Q: What is the target, and where does the binder sit? The binder is a 73-residue miniprotein.

Target sequence: MSELICVYRNNEGFVSVLSLRNTSHNEPYIQGWCERFKAPRTLRIERIINTFDTLQDANDYLNNFDPDEIVSPSQRKALSASTFDVHFTGFKKADKTQLTEIAKANGMTVRGEVTKNLNVLCYGYNAGQKKLEKALDQGCIILNEPQFTALIETGEIPEE

Starting binder sequence: LRIRFSRRNRRRFRRILQGIEEEADRVTDEALEEIYDELMAMVRGEEQGPKLAEWLFGMLMRRLEEARARARQ

Here is the predicted structure of the unmutated complex.
Amino acid sequence: MSELICVYRNNEGFVSVLSLRNTSHNEPYIQGWCERFKAPRTLRIERIINTFDTLQDANDYLNNFDPDEIVSPSQRKALSASTFDVHFTGFKKADKTQLTEIAKANGMTVRGEVTKNLNVLCYGYNAGQKKLEKALDQGCIILNEPQFTALIETGEIPEE
Amino acid sequence: LRIRFSRRNRRRFRRILQGIEEEADRVTDEALEEIYDELMAMVRGEEQGPKLAEWLFGMLMRRLEEARARARQ
Repeated sequence: MSELICVYRNNEGFVSVLSLRNTSHNEPYIQGWCERFKAPRTLRIERIINTFDTLQDANDYLNNFDPDEIVSPSQRKALSASTFDVHFTGFKKADKTQLTEIAKANGMTVRGEVTKNLNVLCYGYNAGQKKLEKALDQGCIILNEPQFTALIETGEIPEE
Repeated sequence: LRIRFSRRNRRRFRRILQGIEEEADRVTDEALEEIYDELMAMVRGEEQGPKLAEWLFGMLMRRLEEARARARQ
């Protein structure tokens, strides 16, 4: 059984801890199952900073980073100028329009598809499995409608 | 569910938000810098964490302005 626990720098330069099991290598990628997200995840090998035997070792390694090493000054400037992007899928047209207006009023940018740097996918009753899998694979926050509403109103992120 | 606050971090965020809304006239630029750093610490290690922290800070800033506007009325 192959396992990968790593510190990974994503396409935006942000550093995080990822844990995958049942990994397979297909240069330049490693793919595996992310138990935290309950979804497949594809990593670019060149973006893996280091690997570890345990999640604790990975977290300890990350805790030794200066904040600037996690998000550099230039990335911090880019972050402050960036958008927080959401895509709504699986909703009736009227509901999607309403949710879109709520998101815009609350400092989010609404995208018509799962874009490369999408932050949030909010799914409704008729959401397509392929779109959900795409969002999960690139590390999006996945919310249903009540969870999206809670985020907007209170800043609360749902517990598992 | 992908990014989530621990019970402790949810309590901390609620206290920050409450302070913004109840003590808006006492919120300094220094306090805001400390709040931003705290948000970043809460999401440390999460891939979408920095973007979420930035958006949450924006939410706090909107709530601060709303609270200040209410005080002027």

A: The target is a BRCT domain-containing protein from Photobacterium. Its site includes a hydrophobic patch around F84, M108 and L151, and an acidic tail running from E153 to E160. These structures are modeled, so every binding effect is a prediction rather than a measurement. From here on, residues belong to the binder unless marked as the target's.

Q: Should L17R with D37V bind worse than the starting design?

A: No, it is predicted to bind better, and both mutations stay. In helix 1, L17 only grazes target T154, whereas arginine hydrogen-bonds to that backbone and forms a salt bridge with target E156. Position 37 in helix 2 makes no lasting contact either way. A positive charge plausibly suits the acidic tail, though this step cannot separate the mutations.

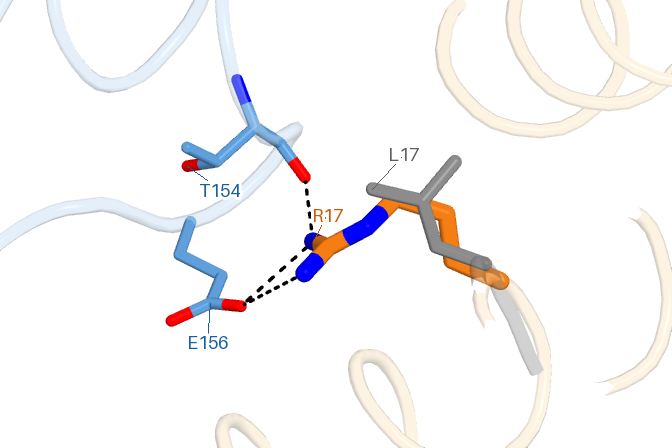
L17R beside target T154 and E156, with the old side chain gray, the new one orange and target residues blue. Each close-up shows one of several predicted models, with close polar atoms joined by dashes; the text follows the consensus of the predictions, so the two can differ.

Q: Is Y36F with K51A bad news for binding?

A: Yes, the prediction is unfavorable, so neither stays. In helix 3, K51 pairs with target E12 and lies against target F14, L79, S82, F84 and N119. Alanine reaches only target F84, which may explain the decline here. Either ring at position 36 rests on target R76.

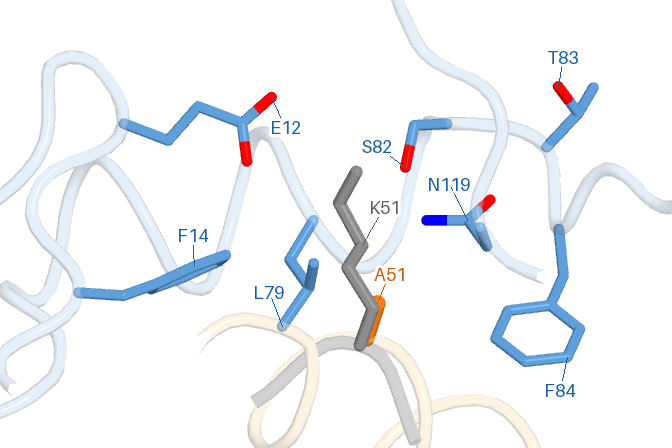
K51A with target E12, F14, L79, F84 and N119.

Q: Does A41E with K51A make a weaker or stronger partner?

A: Weaker, by prediction, and the pair is dropped. Position 41 in helix 2 has no stable contact before or after. A51 again gives up the bridge to target E12, and the binder shifts, losing loop contacts with target V17, R36 and I70.

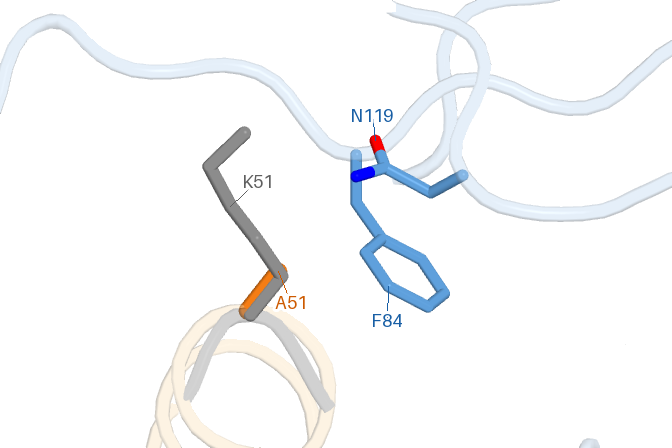
K51A near target F84 and N119, with the old binder overlaid on the new pose.

Q: Should E47N with M59T bind worse than the best design so far?

A: Yes, it is expected to bind far worse and is discarded. Loop residue E47 loses its salt bridge to target R41, and the shorter threonine in helix 3 lacks methionine's packing against target T154 and G155. The binder also moves, so neither loss can be singled out.

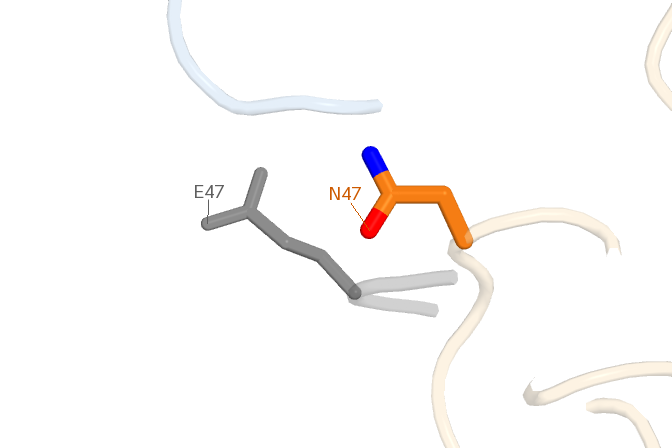
E47N, with the old binder overlaid on the new pose and no target residue close enough to draw.

Q: Are I3F, R44Q, K51N and W55M together bad news?

A: Yes, predicted binding is far worse, so the set is rejected. The variant cannot be placed reliably, leaving its contacts unknown. Beforehand, W55 covers target F84, M108, L151 and I152 and hydrogen-bonds to the backbone of target N106. Methionine lacks that broad ring and its donor, but any of these mutations could contribute.

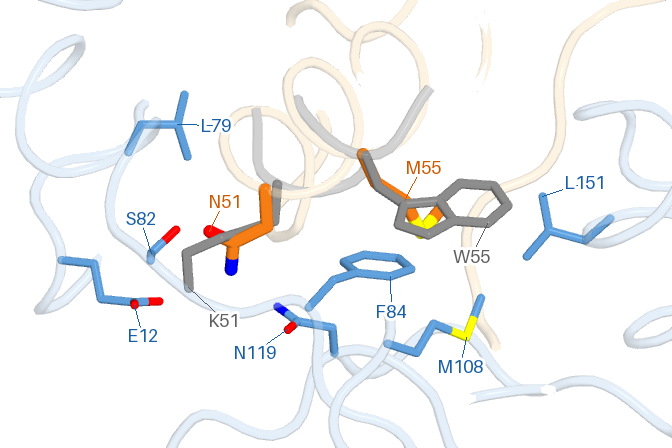
W55M and K51N overlaid on the earlier pose, near target E12, F84, M108 and L151.

Q: Is the variant with R14K and R17Y weaker or stronger?

A: Much weaker in the prediction, so both arginines remain. K14 preserves its salt bridge to target E156. Y17 lies against target T154 and G155 and hydrogen-bonds to the backbone of target I152, but loses arginine's bridge. This suggests that packing does not replace charge here.

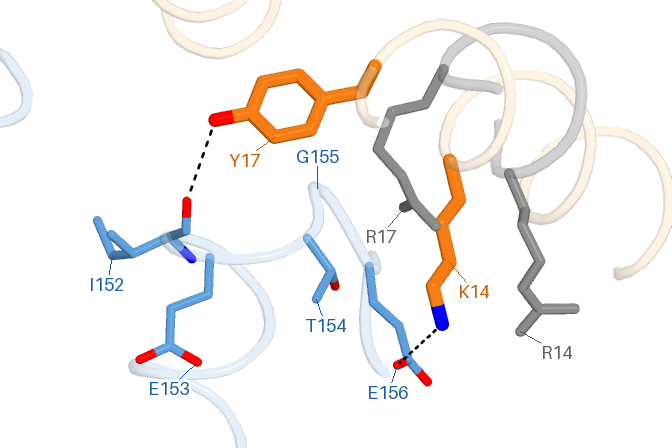
R17Y and R14K beside target I152 through E156.

Q: Should I3F, F13M and Y36F bind worse?

A: No, they are predicted to bind better and are carried forward. Loop residue 3 moves from target I141 to I157, M13 adds target E156 to its contact with target G155, and F36 stays on target R76. F5 gains a backbone hydrogen bond with target I157, although M59 loses its contacts. A closer fit along the tail may account for the gain.

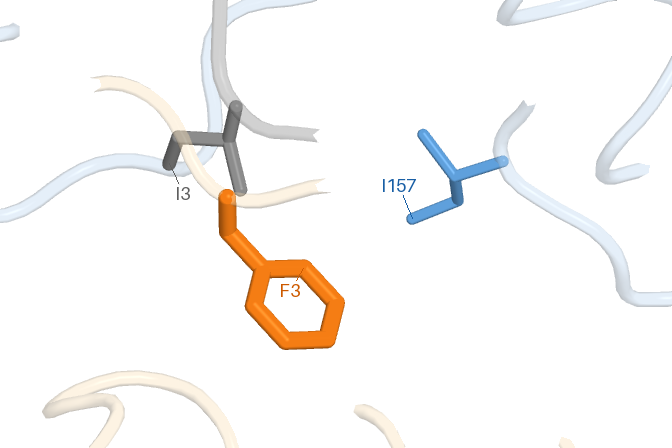
I3F beside target I157, with the old binder overlaid on the new pose.

Q: Is M13A with E54N bad news?

A: Yes, very bad news for modeled binding, and neither is kept. Alanine gives up most of methionine's contact with the tail. In helix 3, N54 hydrogen-bonds to the backbone of target L79 but loses glutamate's bridge to target R76. Both lost packing and lost charge may matter.

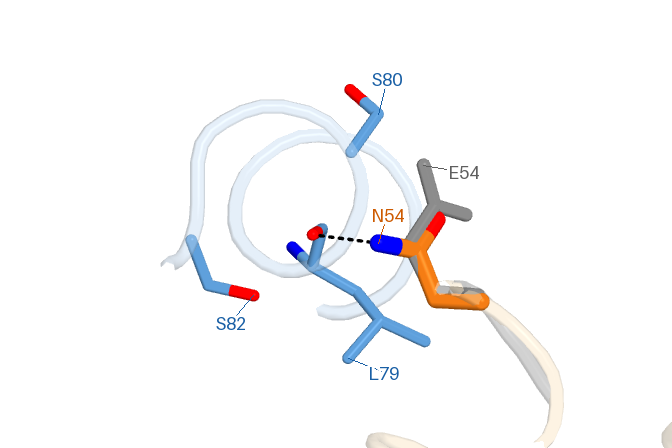
E54N near target L79, S80 and S82, with the old binder overlaid on the new pose.

Q: Do M40A, K51Y and L56I make a weaker or stronger partner?

A: A far weaker one is predicted, so they are dropped. The original residues touch target V71, the L79 and F84 pair, and G155, respectively. Tyrosine might crowd position 51, but with no dependable placement of the variant, contacts cannot explain the result.

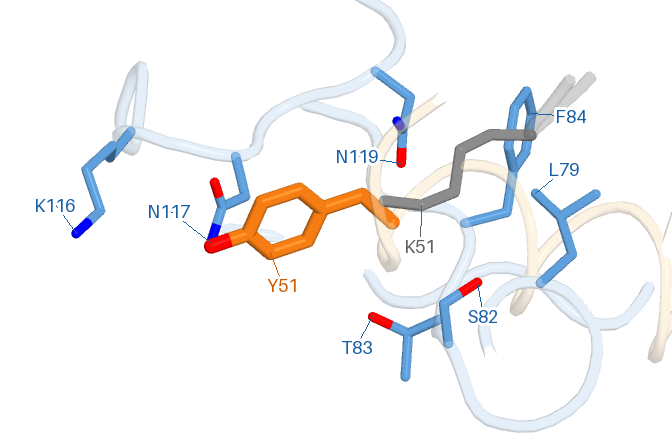
K51Y overlaid on the earlier pose, near target L79, F84 and N119.

Q: Should E30A, E46S, E47P and K51A bind worse than the best design so far?

A: No, binding is expected to improve, and all are kept. Position 30 makes no lasting contact, S46 skims target G139 and I141, and P47 settles against target G139, which glutamate only brushes. A51 retains target F84 while losing target L79. The binder shifts, and R44 gains a bridge to target E69.

K51 already lacks its bridge to target E12 before this step, so alanine may cost less in this setting, while proline may stiffen the loop.

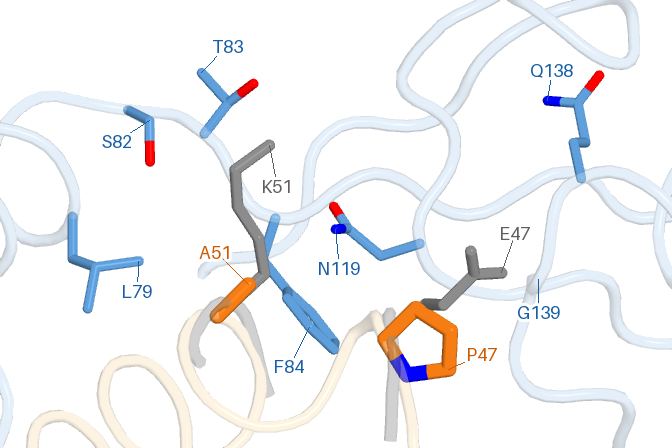
K51A and E47P with target L79, F84, N119 and G139.

Q: Are R2M, F36N, F57M and M59R bad news?

A: Yes, computed binding worsens, and they are set aside. M2 still touches target I142 but loses arginine's hydrogen bond to target Y123 and bridge to target E160. The binder shifts, bringing N36 and M57 against target W33. R59 hydrogen-bonds to the backbone of target I152 and E153, apparently without making up for the losses.

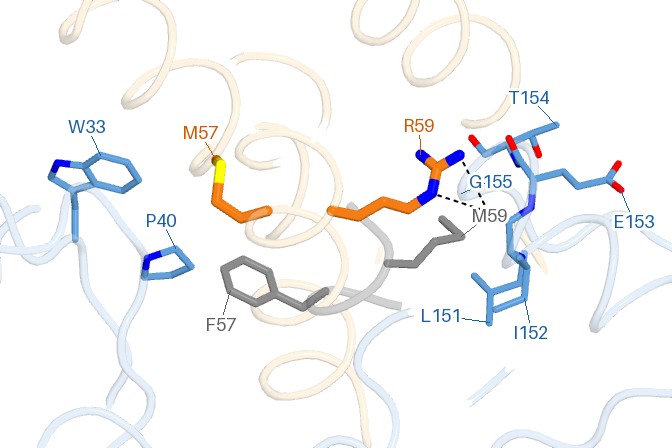
M59R and F57M with target W33, P40 and L151 through G155.

Q: Is the variant with F3I, R17L and Q48N weaker or stronger?

A: Far weaker, by prediction, so it is not kept. I3 loses target I157, and L17 loses both its hydrogen bond and its salt bridge to the tail. At the start of helix 3, the shorter N48 keeps glutamine's hydrogen bonds but packs less widely. The binder also moves, and the cause may be shared.

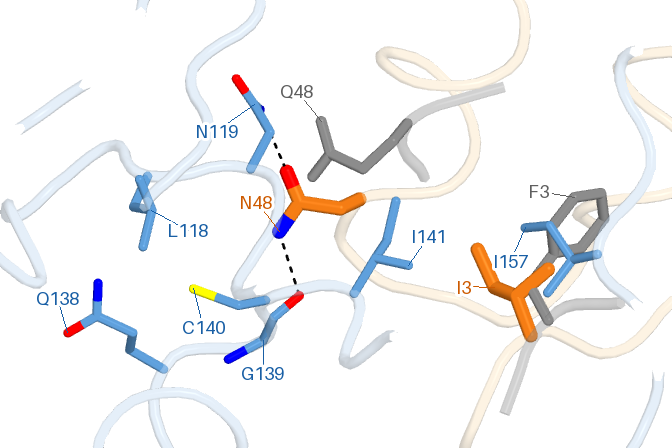
Q48N and F3I with target N119, G139, I141 and I157.

Q: Should F5M, F36Y, Q48V and E54Q bind worse?

A: Yes, they are predicted to bind worse, and none stays. M5 loses the backbone bond with target I157, V48 cannot reproduce glutamine's hydrogen bonds to target N119 and G139, and Q54 trades the bridge to target R76 for a hydrogen bond to target T42. Y36 lands near target W33 as the binder shifts, suggesting that the lost polar contacts help orient it.

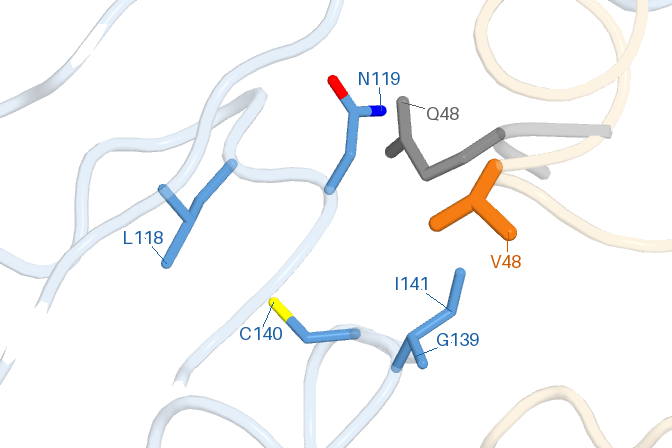
Q48V near target N119, G139 and I141, with the old binder overlaid on the new pose.

Q: Are R2Y, F36Y and R44I bad news?

A: Neither good nor bad: predicted binding is about the same, and the best design so far stands. Y2 exchanges arginine's polar contacts for added packing on target L136, Y36 stays against target R76, and I44 loses the bridges to target D66 and E69. Those bridges may be dispensable, or the new packing may compensate.

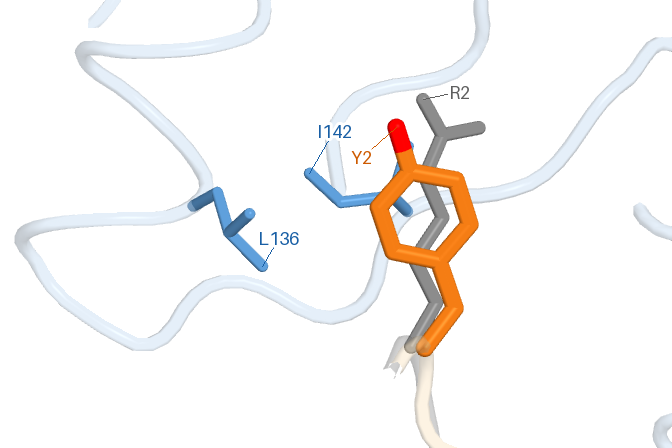
R2Y beside target L136 and I142, with the old binder overlaid on the new pose.

Q: Does P50Y with F57D make a weaker or stronger partner?

A: A much weaker one is expected, so both are rejected. Beforehand, P50 rests on target L79 and F57 only grazes target R76, while the variant has no trustworthy placement. A bulky tyrosine or a charge replacing a hydrophobic ring could disturb helix 3, but that is conjecture.

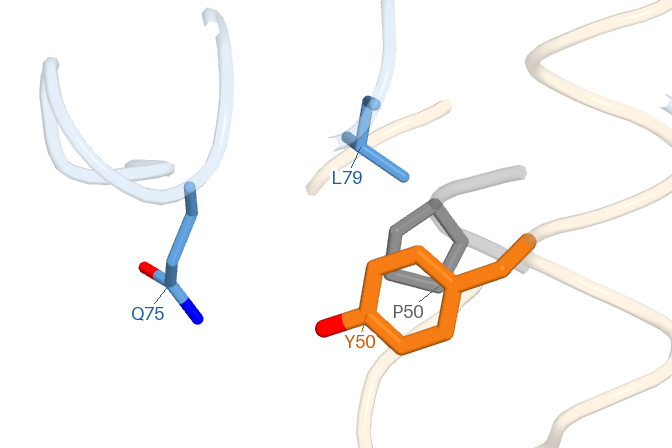
P50Y overlaid on the earlier pose, near target Q75 and L79.

Q: Should M40S, R44Y and F57D bind worse than the best design so far?

A: Yes, far worse in the prediction, and they are dropped. They remove the methionine lying on target V71 and the arginine paired with target D66 and E69. The new contacts are uncertain. F57D recurs in variants that cannot be placed, which makes it suspect, though it never appears alone.

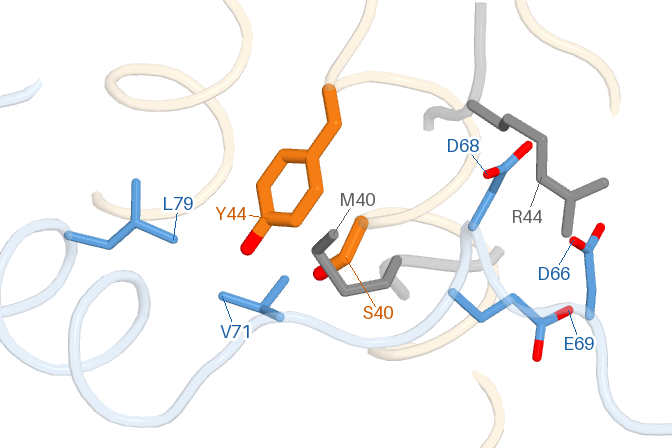
R44Y and M40S overlaid on the earlier pose, near target D66, E69 and V71.

Q: Are R2D, R10Y and V37P bad news?

A: Yes, modeled binding falls sharply, so none is adopted. D2 loses all of arginine's contacts, perhaps repelled by the acidic tail. Y10 touches target E156 but no longer forms a salt bridge. V37 hardly meets the target and P37 makes no lasting contact, yet proline could disrupt helix 2.

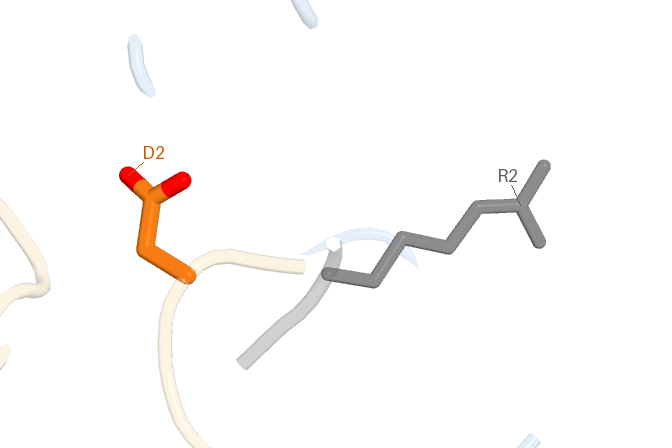
R2D, with the old binder overlaid on the new pose and no target residue close enough to draw.

Q: Which design comes out best overall?

A: The one carrying I3F, F13M, L17R, E30A, Y36F, D37V, E46S, E47P and K51A. It is predicted to bind far better than the start, with a confidently modeled interface.

Its sequence: LRFRFSRRNRRRMRRIRQGIEEEADRVTDAALEEIFVELMAMVRGSPQGPALAEWLFGMLMRRLEEARARARQ

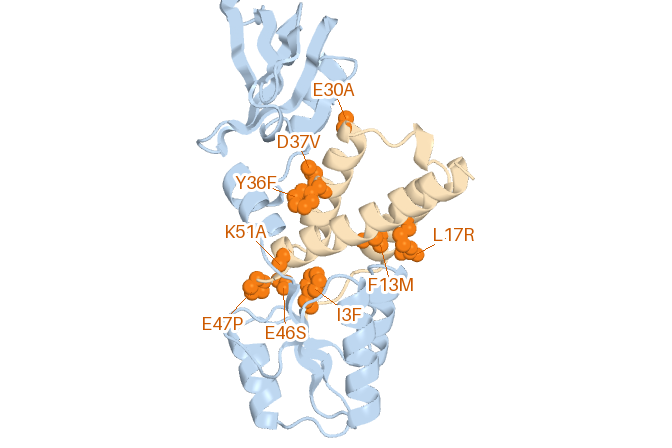
The whole final complex, with the target pale blue, the binder pale orange and side chains that differ from the start as orange spheres.

Q: What does this target want from a binder?

A: Along the target's acidic tail, the predictions favor positive charge beside hydrophobic packing. R10, R14 and R17 surround target E156, R2 and R4 pair with target E160, F3 and F5 cover target I157, and M13 lies over target G155.

In helix 3, they favor a large aromatic at 55 for the hydrophobic patch, glutamine at 48 for target N119 and G139, and glutamate at 54 for target R76. Proline fits at 50, while alanine at 51 appears in an improved design only alongside E30A and the altered loop at 46 and 47.

They disfavor sets that remove the charge at 17 or 54, shrink 13, 40, 48 or 55, put aspartate at 2 or 57, tyrosine at 50 or 51, or proline within helix 2. Because every step combines mutations, each single-position preference remains an inference.